User: The target is an addiction module antitoxin from Bacillota, possibly just one domain of it, and the binder is an antibody Fv.

Target: MKMKYRIEYEKSCVKYLKKLDKNTQIRIINAINQLPFGDIKRLQGSTEDYRLRVGQYRVIFSRYEEELLVKIIQISPRGQIYK

Starting design: VH: EVQLVESGGGLVQPGGSLRLSCAASGFSFRIYYMNWVRQAPGKGLEWVGEIKTKHRSYTTHYAESVKGRFTISRDDSKNSLYLQMNSLKTEDTAVYYCARGQEYSLGQPPPKNNEDPWGQGTTVTVSS VL: DIVMTQTPLSLSVTPGQPASISCKSSQSLELVEGLTGLNWVLQKPGQSPQRLIYEASKRSSGVPDRFSGSGSGTDFTLKISRVEAEDVGVYYCMQDYDLYTFGQGTKLEIK

Structure prediction before any mutation:
Amino acid sequence: MKMKYRIEYEKSCVKYLKKLDKNTQIRIINAINQLPFGDIKRLQGSTEDYRLRVGQYRVIFSRYEEELLVKIIQISPRGQIYK
Amino acid sequence: EVQLVESGGGLVQPGGSLRLSCAASGFSFRIYYMNWVRQAPGKGLEWVGEIKTKHRSYTTHYAESVKGRFTISRDDSKNSLYLQMNSLKTEDTAVYYCARGQEYSLGQPPPKNNEDPWGQGTTVTVSS
Amino acid sequence: DIVMTQTPLSLSVTPGQPASISCKSSQSLELVEGLTGLNWVLQKPGQSPQRLIYEASKRSSGVPDRFSGSGSGTDFTLKISRVEAEDVGVYYCMQDYDLYTFGQGTKLEIK
Repeated sequence: MKMKYRIEYEKSCVKYLKKLDKNTQIRIINAINQLPFGDIKRLQGSTEDYRLRVGQYRVIFSRYEEELLVKIIQISPRGQIYK
Repeated sequence: EVQLVESGGGLVQPGGSLRLSCAASGFSFRIYYMNWVRQAPGKGLEWVGEIKTKHRSYTTHYAESVKGRFTISRDDSKNSLYLQMNSLKTEDTAVYYCARGQEYSLGQPPPKNNEDPWGQGTTVTVSS
Repeated sequence: DIVMTQTPLSLSVTPGQPASISCKSSQSLELVEGLTGLNWVLQKPGQSPQRLIYEASKRSSGVPDRFSGSGSGTDFTLKISRVEAEDVGVYYCMQDYDLYTFGQGTKLEIK
């Protein structure tokens, strides 16, 4: 049986998704559930953090190998800088 | 296997200070928000505050009743959560619990070890 | 602040009979895709709180199936299909939609 990463969302990401229309919510969630497939790039200066591009949106996630866990930590429009 | 153990409670006079600790084990402490919750004698549960993860710059939020007097901090290298309580009042008398914050899993089944870990509490008594 | 209101505040039940506790929030606790920020917590006498139900209707590990949660939006219910002596304690609803807020608690006793 293959080991599979569990996907967890930080609360802020779930609240952000709620603000989007339903079709966009579904598209982003489906893209996340298909990880590691997709338009993925490792963030500069990080060993655990990645960016997934979904249309006009950027998903920042952290990968925790020891926990077999992917944590979704930010969802934002492309080209936007969030703190 | 998931455990949270609070310590540092005691008797203190009004206006005094006290620092509580919470030792975490059995899970990856650094990736979860953490909370303090208290229960005054004979009363219900009251949320005290939250501290977020390193990715959120350890941002904190507090209940209005403790804002400005209490400070939450954490040390991820020691799997430890702290509550610094200053300017204590008699109404701060309570059992203090630490609790792990909930994360969300969209479209996935919960893990088999999905426990809601609460500590066993540490008692703070603020009295002359 | 999201206010959580429980009814009744006290309940006395004959063993083997059902019990029902209501919780109403001052605003909707719905997140996305039916994900609801509503939990039920039990504090048995002399013990720490323990979570029974999360996401309005999902049982935590080890919780007997006689406990069930239902509801959506602002109105939620915890049901115990057949109350047992070990079920005594205080039941709290708690929202984790925006920070955390607890209901007043419902004390369940055996007649």

What is the site like?

Expert: It spans a lysine-rich helical surface and neighboring strands and loops bearing several acidic residues. Every structure and outcome here is a model's prediction, with no binding measured.

Numbering runs sequentially along each chain. Binder residues carry VH or VL, and the others are the target's. Each mutant is built on and compared with the baseline, the best design so far.

User: What does VH P111→M do?

Expert: This CDR-H3 proline rests against R6. The swap is predicted to leave binding about the same, so the baseline stays. Methionine meets R6 too, apparently adding nothing.

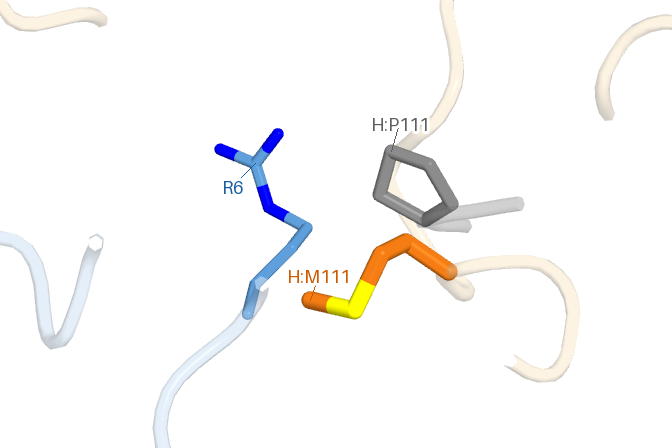
VH P111→M beside R6, with the old side chain gray, the new one orange and the target's residues blue. The close-ups each come from a single predicted structure, whose polar contacts are dashed; the text goes by what most predictions agree on, which may be fewer bonds.

User: And VH R56→H?

Expert: In CDR-H2, arginine forms a salt bridge with E10 and hydrogen bonds to S12 and the I73 backbone. The mutant is predicted to strengthen binding and becomes the baseline. Histidine makes just a hydrogen bond to E10, and VL E30 loses its backbone bond to K18, so the contacts don't explain the gain.

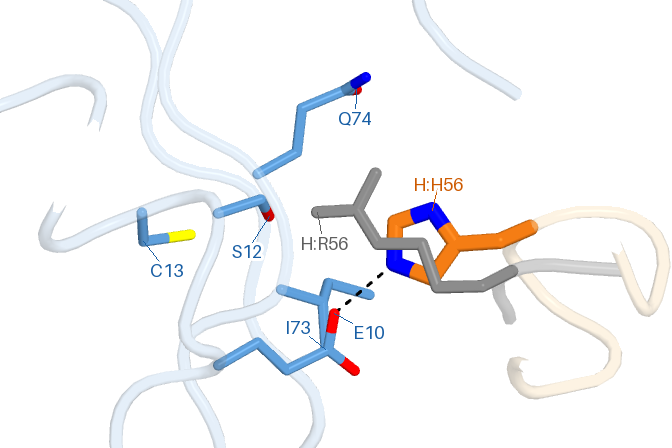
VH R56→H with target E10, S12 and I73.

User: What about VH P111→T?

Expert: Proline still lies against R6. The model sees no real difference, and proline stays. Threonine keeps the contact, suggesting that quite different side chains can supply it.

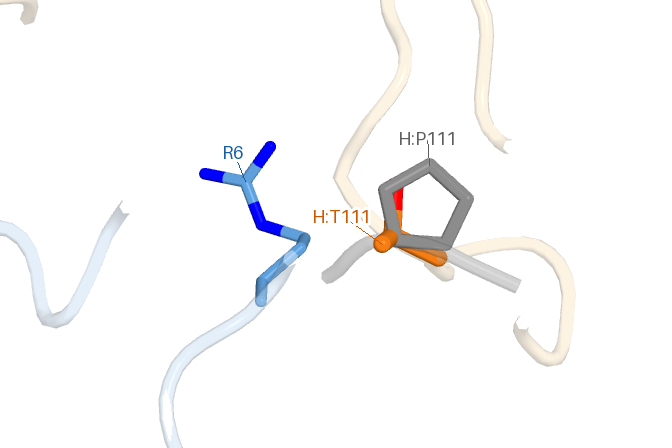
VH P111→T next to target R6.

User: How does VH E103→I fare?

Expert: This CDR-H3 glutamate pairs with K71 and hydrogen-bonds to the E10 backbone, but sits against the similarly charged E8. The mutant matches the baseline in silico and is set aside. Isoleucine touches E8 and gives up the polar contacts; relief from repulsion may offset the lost attraction.

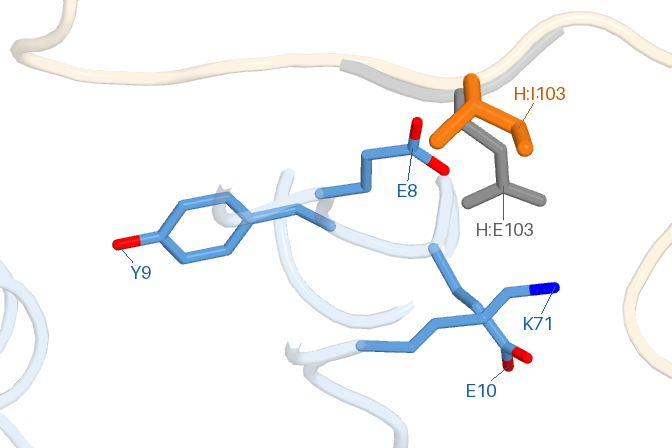
VH E103→I among target E8, E10 and K71.

User: What happens with VH H56→K?

Expert: Histidine hydrogen-bonds to E10. Predicted binding hardly moves, so histidine remains. Lysine leans on E10 and bonds to the I73 backbone, while VH Y32 loses its bond to E8. Since lysine does as well as histidine, positive charge alone is unlikely to be arginine's drawback.

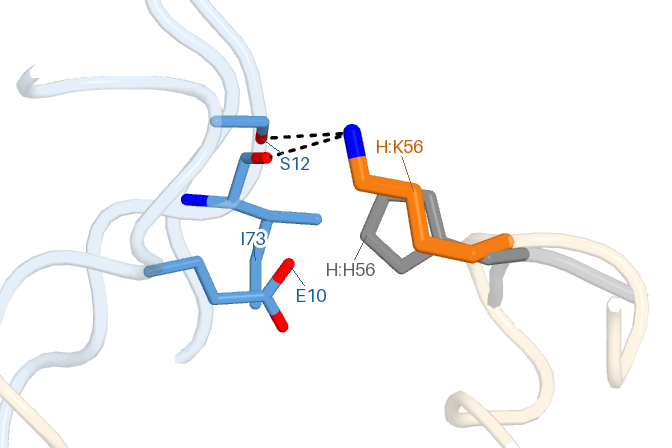
VH H56→K with target E10, S12 and I73.

User: And its neighbor, VH H55→R?

Expert: This histidine sits against I73. By the model, the mutant is about equally likely to bind, and it isn't kept. Arginine retains that contact and adds a salt bridge to D49, while VL Y97 gains a bond to K18. The cost of desolvating and ordering a long charged side chain may cancel the benefit.

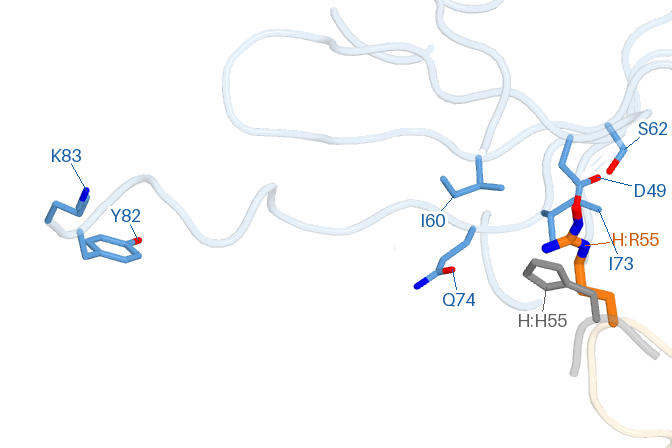
VH H55→R near target D49, S62 and I73.

User: What does VL D96→T do?

Expert: This CDR-L3 aspartate hydrogen-bonds through its backbone to K11. The swap has little predicted effect, leaving the baseline in place. Threonine only grazes K11, and the VH Y32 bond to E8 goes, so neither bond seems essential here.

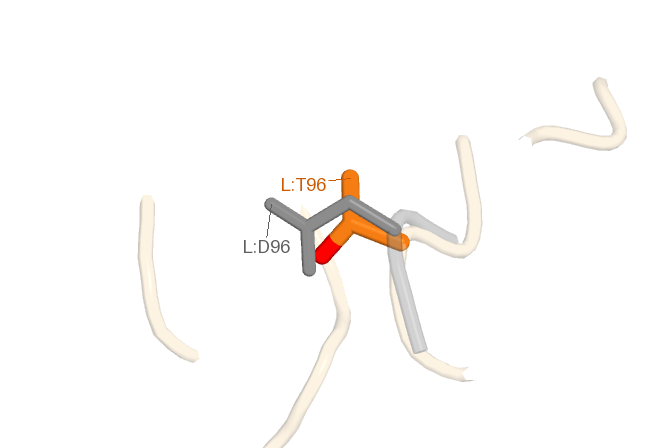
VL D96→T, with no target residue close enough to be drawn.

User: How about VL V32→I?

Expert: This CDR-L1 valine nestles against V14, L17 and K18 on the helix. The mutant performs on a par in silico, so valine stays. Isoleucine covers the same residues, probably because it shares valine's branching near the backbone. Nearby, bonds to K18 appear and VL L31 leaves K15.

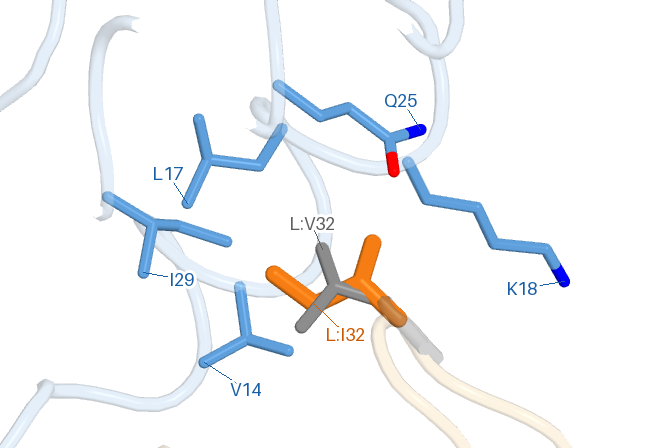
VL V32→I with target V14, L17 and K18.

User: And VL E33→P?

Expert: The glutamate, also in CDR-L1, makes a salt bridge with K22. The swap is predicted to weaken binding and is dropped. Proline scarcely reaches K22. The missing charge may matter, as may the constraint that proline's ring puts on the loop.

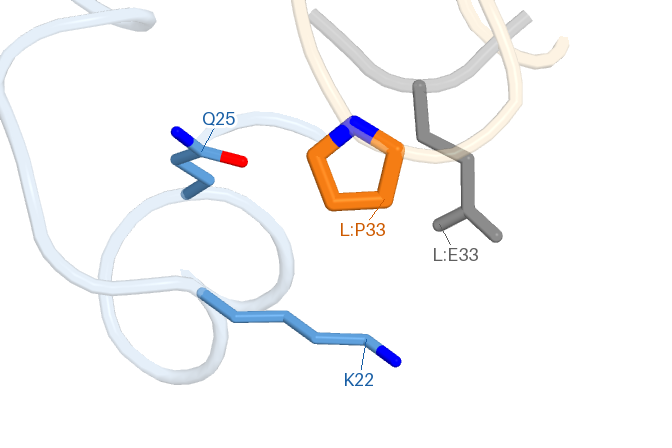
VL E33→P near target K22 and Q25.

User: What comes of VL L31→M?

Expert: Leucine lies against V14 and K15. This mutant is predicted to stabilize the complex and becomes the baseline, retaining VH H56. Methionine touches the same residues, and VL V32 gains a backbone-to-backbone hydrogen bond with V14. An unbranched, flexible side chain may let CDR-L1 settle better on the helix. That apparently outweighs losing the VH Y32 bond to E8 and the salt bridges from VL E33 to K22 and VL D98 to K15.

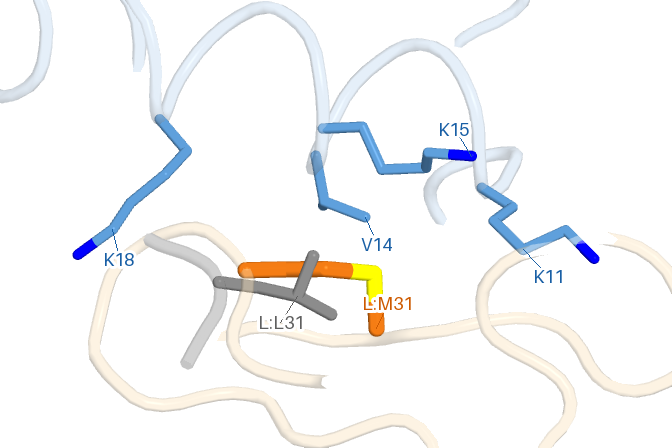
VL L31→M with target K11, V14, K15 and K18.

User: What about VL Y97→A?

Expert: This CDR-L3 tyrosine rests on K15 and bonds to it through its own backbone. The mutant underperforms in silico, so tyrosine stays. Alanine merely brushes K11, VL M31 leaves K15, and the VL V32 backbone bond disappears. Despite new bonds elsewhere, the ring's bulk may be needed to seat both VL loops.

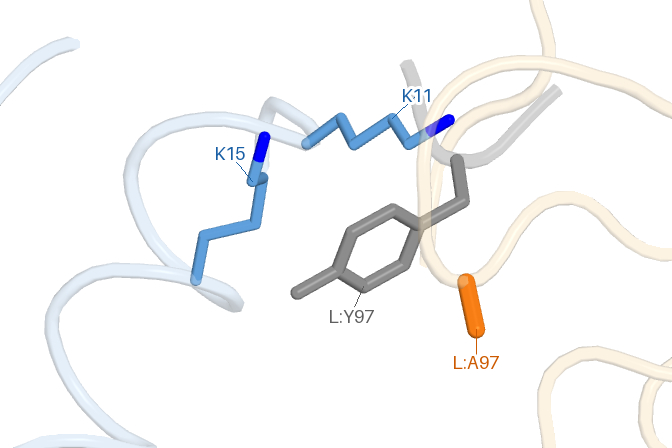
VL Y97→A beside target K11 and K15.

User: And VL D96→K?

Expert: The aspartate's backbone still bonds to K11. By the model, this mutant is far less likely to bind, and it is discarded. Lysine hardly contacts K11, and although bonds form elsewhere, VL M31 loses K15 and VL V32 its backbone bond. Threonine gives up the K11 bond harmlessly on an earlier baseline, so the likelier cause is a positive charge facing a lysine-rich helix.

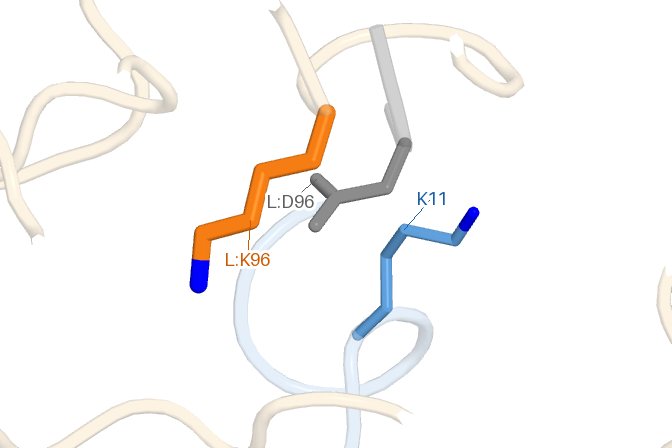
VL D96→K near target K11.

User: How does VL V32→L do?

Expert: Valine now touches V14, L17, K18 and Q25, with its backbone bonded to that of V14. The swap is predicted to impair binding and isn't adopted. Leucine loses Q25 and the backbone bond, although VL E33 regains K22. With isoleucine tolerated earlier, branching near the backbone may matter more than size.

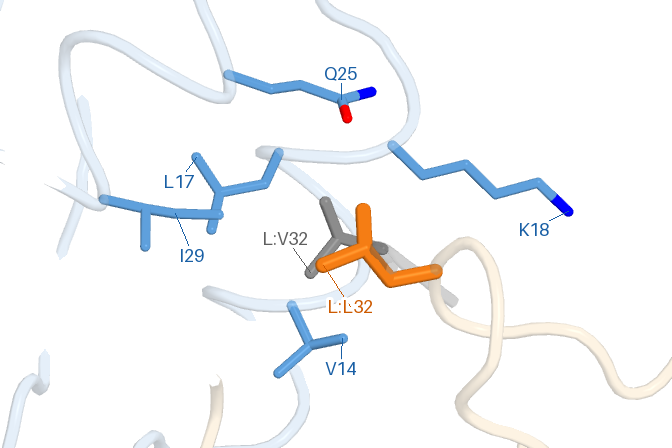
VL V32→L among target V14, L17, K18 and Q25.

User: What happens with VL Y97→E?

Expert: Tyrosine has its close contact and backbone bond with K15. The model predicts a less stable complex, so the baseline holds. Glutamate forms a salt bridge with K18, but the K15 contacts and the VL V32 backbone bond vanish, as with alanine. Complementary charge seems a poor substitute for the ring.

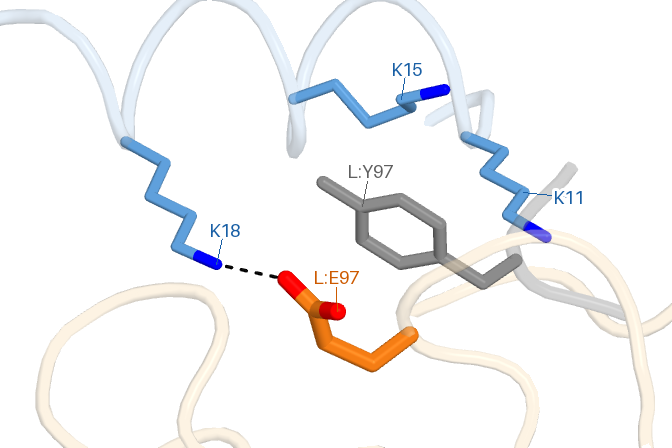
VL Y97→E with target K11, K15 and K18.

User: And VH I31→G?

Expert: This CDR-H1 isoleucine leans on Y64, and its backbone bonds to K71. The swap is predicted to improve binding and joins the baseline. Glycine keeps the K71 bond, while VH S28 now contacts Y64 and gains hydrogen bonds to E66 and E67; VH P109 loses a backbone bond to R6. Removing the side chain may give CDR-H1 room or flexibility to fit more closely.

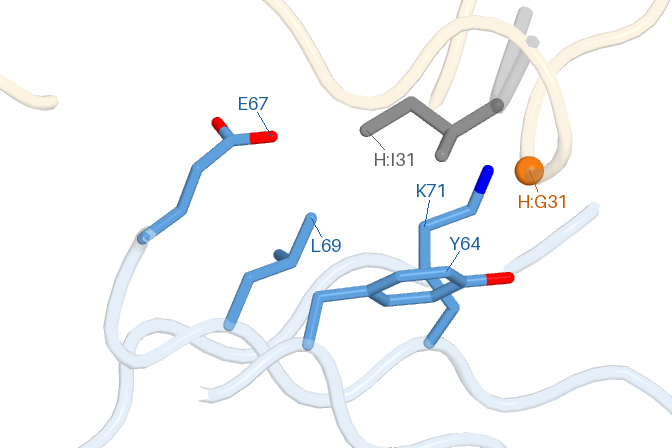
VH I31→G near target Y64, E67 and K71.

User: Which design is best overall?

Expert: The one carrying VH I31→G + VH R56→H + VL L31→M. It far outperforms the start in silico, and its interface is predicted with confidence.

Final design: VH: EVQLVESGGGLVQPGGSLRLSCAASGFSFRGYYMNWVRQAPGKGLEWVGEIKTKHHSYTTHYAESVKGRFTISRDDSKNSLYLQMNSLKTEDTAVYYCARGQEYSLGQPPPKNNEDPWGQGTTVTVSS VL: DIVMTQTPLSLSVTPGQPASISCKSSQSLEMVEGLTGLNWVLQKPGQSPQRLIYEASKRSSGVPDRFSGSGSGTDFTLKISRVEAEDVGVYYCMQDYDLYTFGQGTKLEIK

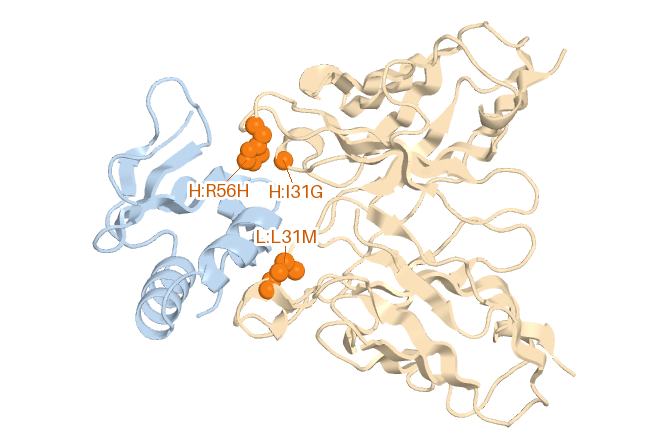
The whole final complex, target pale blue and binder pale orange, with side chains that differ from the start as orange spheres.

User: What does this target want from a binder?

Expert: Along the helix, the predictions favor well-fitted side chains: flexible methionine at VL 31, valine or perhaps isoleucine at VL 32, and tyrosine at VL 97 against K15. In the middle, VH Y104 and VH Q108 bond to the target's backbone, and VH L106 lies against Y9 and I29, though no swap tests them.

On the acidic side, the modelled interface has VH R30 pairing with E48 and E66, and VH Y33 bonding to E10. The predictions prefer histidine or lysine to arginine at VH 56, and glycine to isoleucine at VH 31. VH 55, 103 and 111 tolerate the swaps tried.

They argue against lysine at VL 96 above all, and against leucine at VL 32, proline at VL 33, and alanine or glutamate at VL 97. Overall, they seem to favor well-seated loops over extra salt bridges.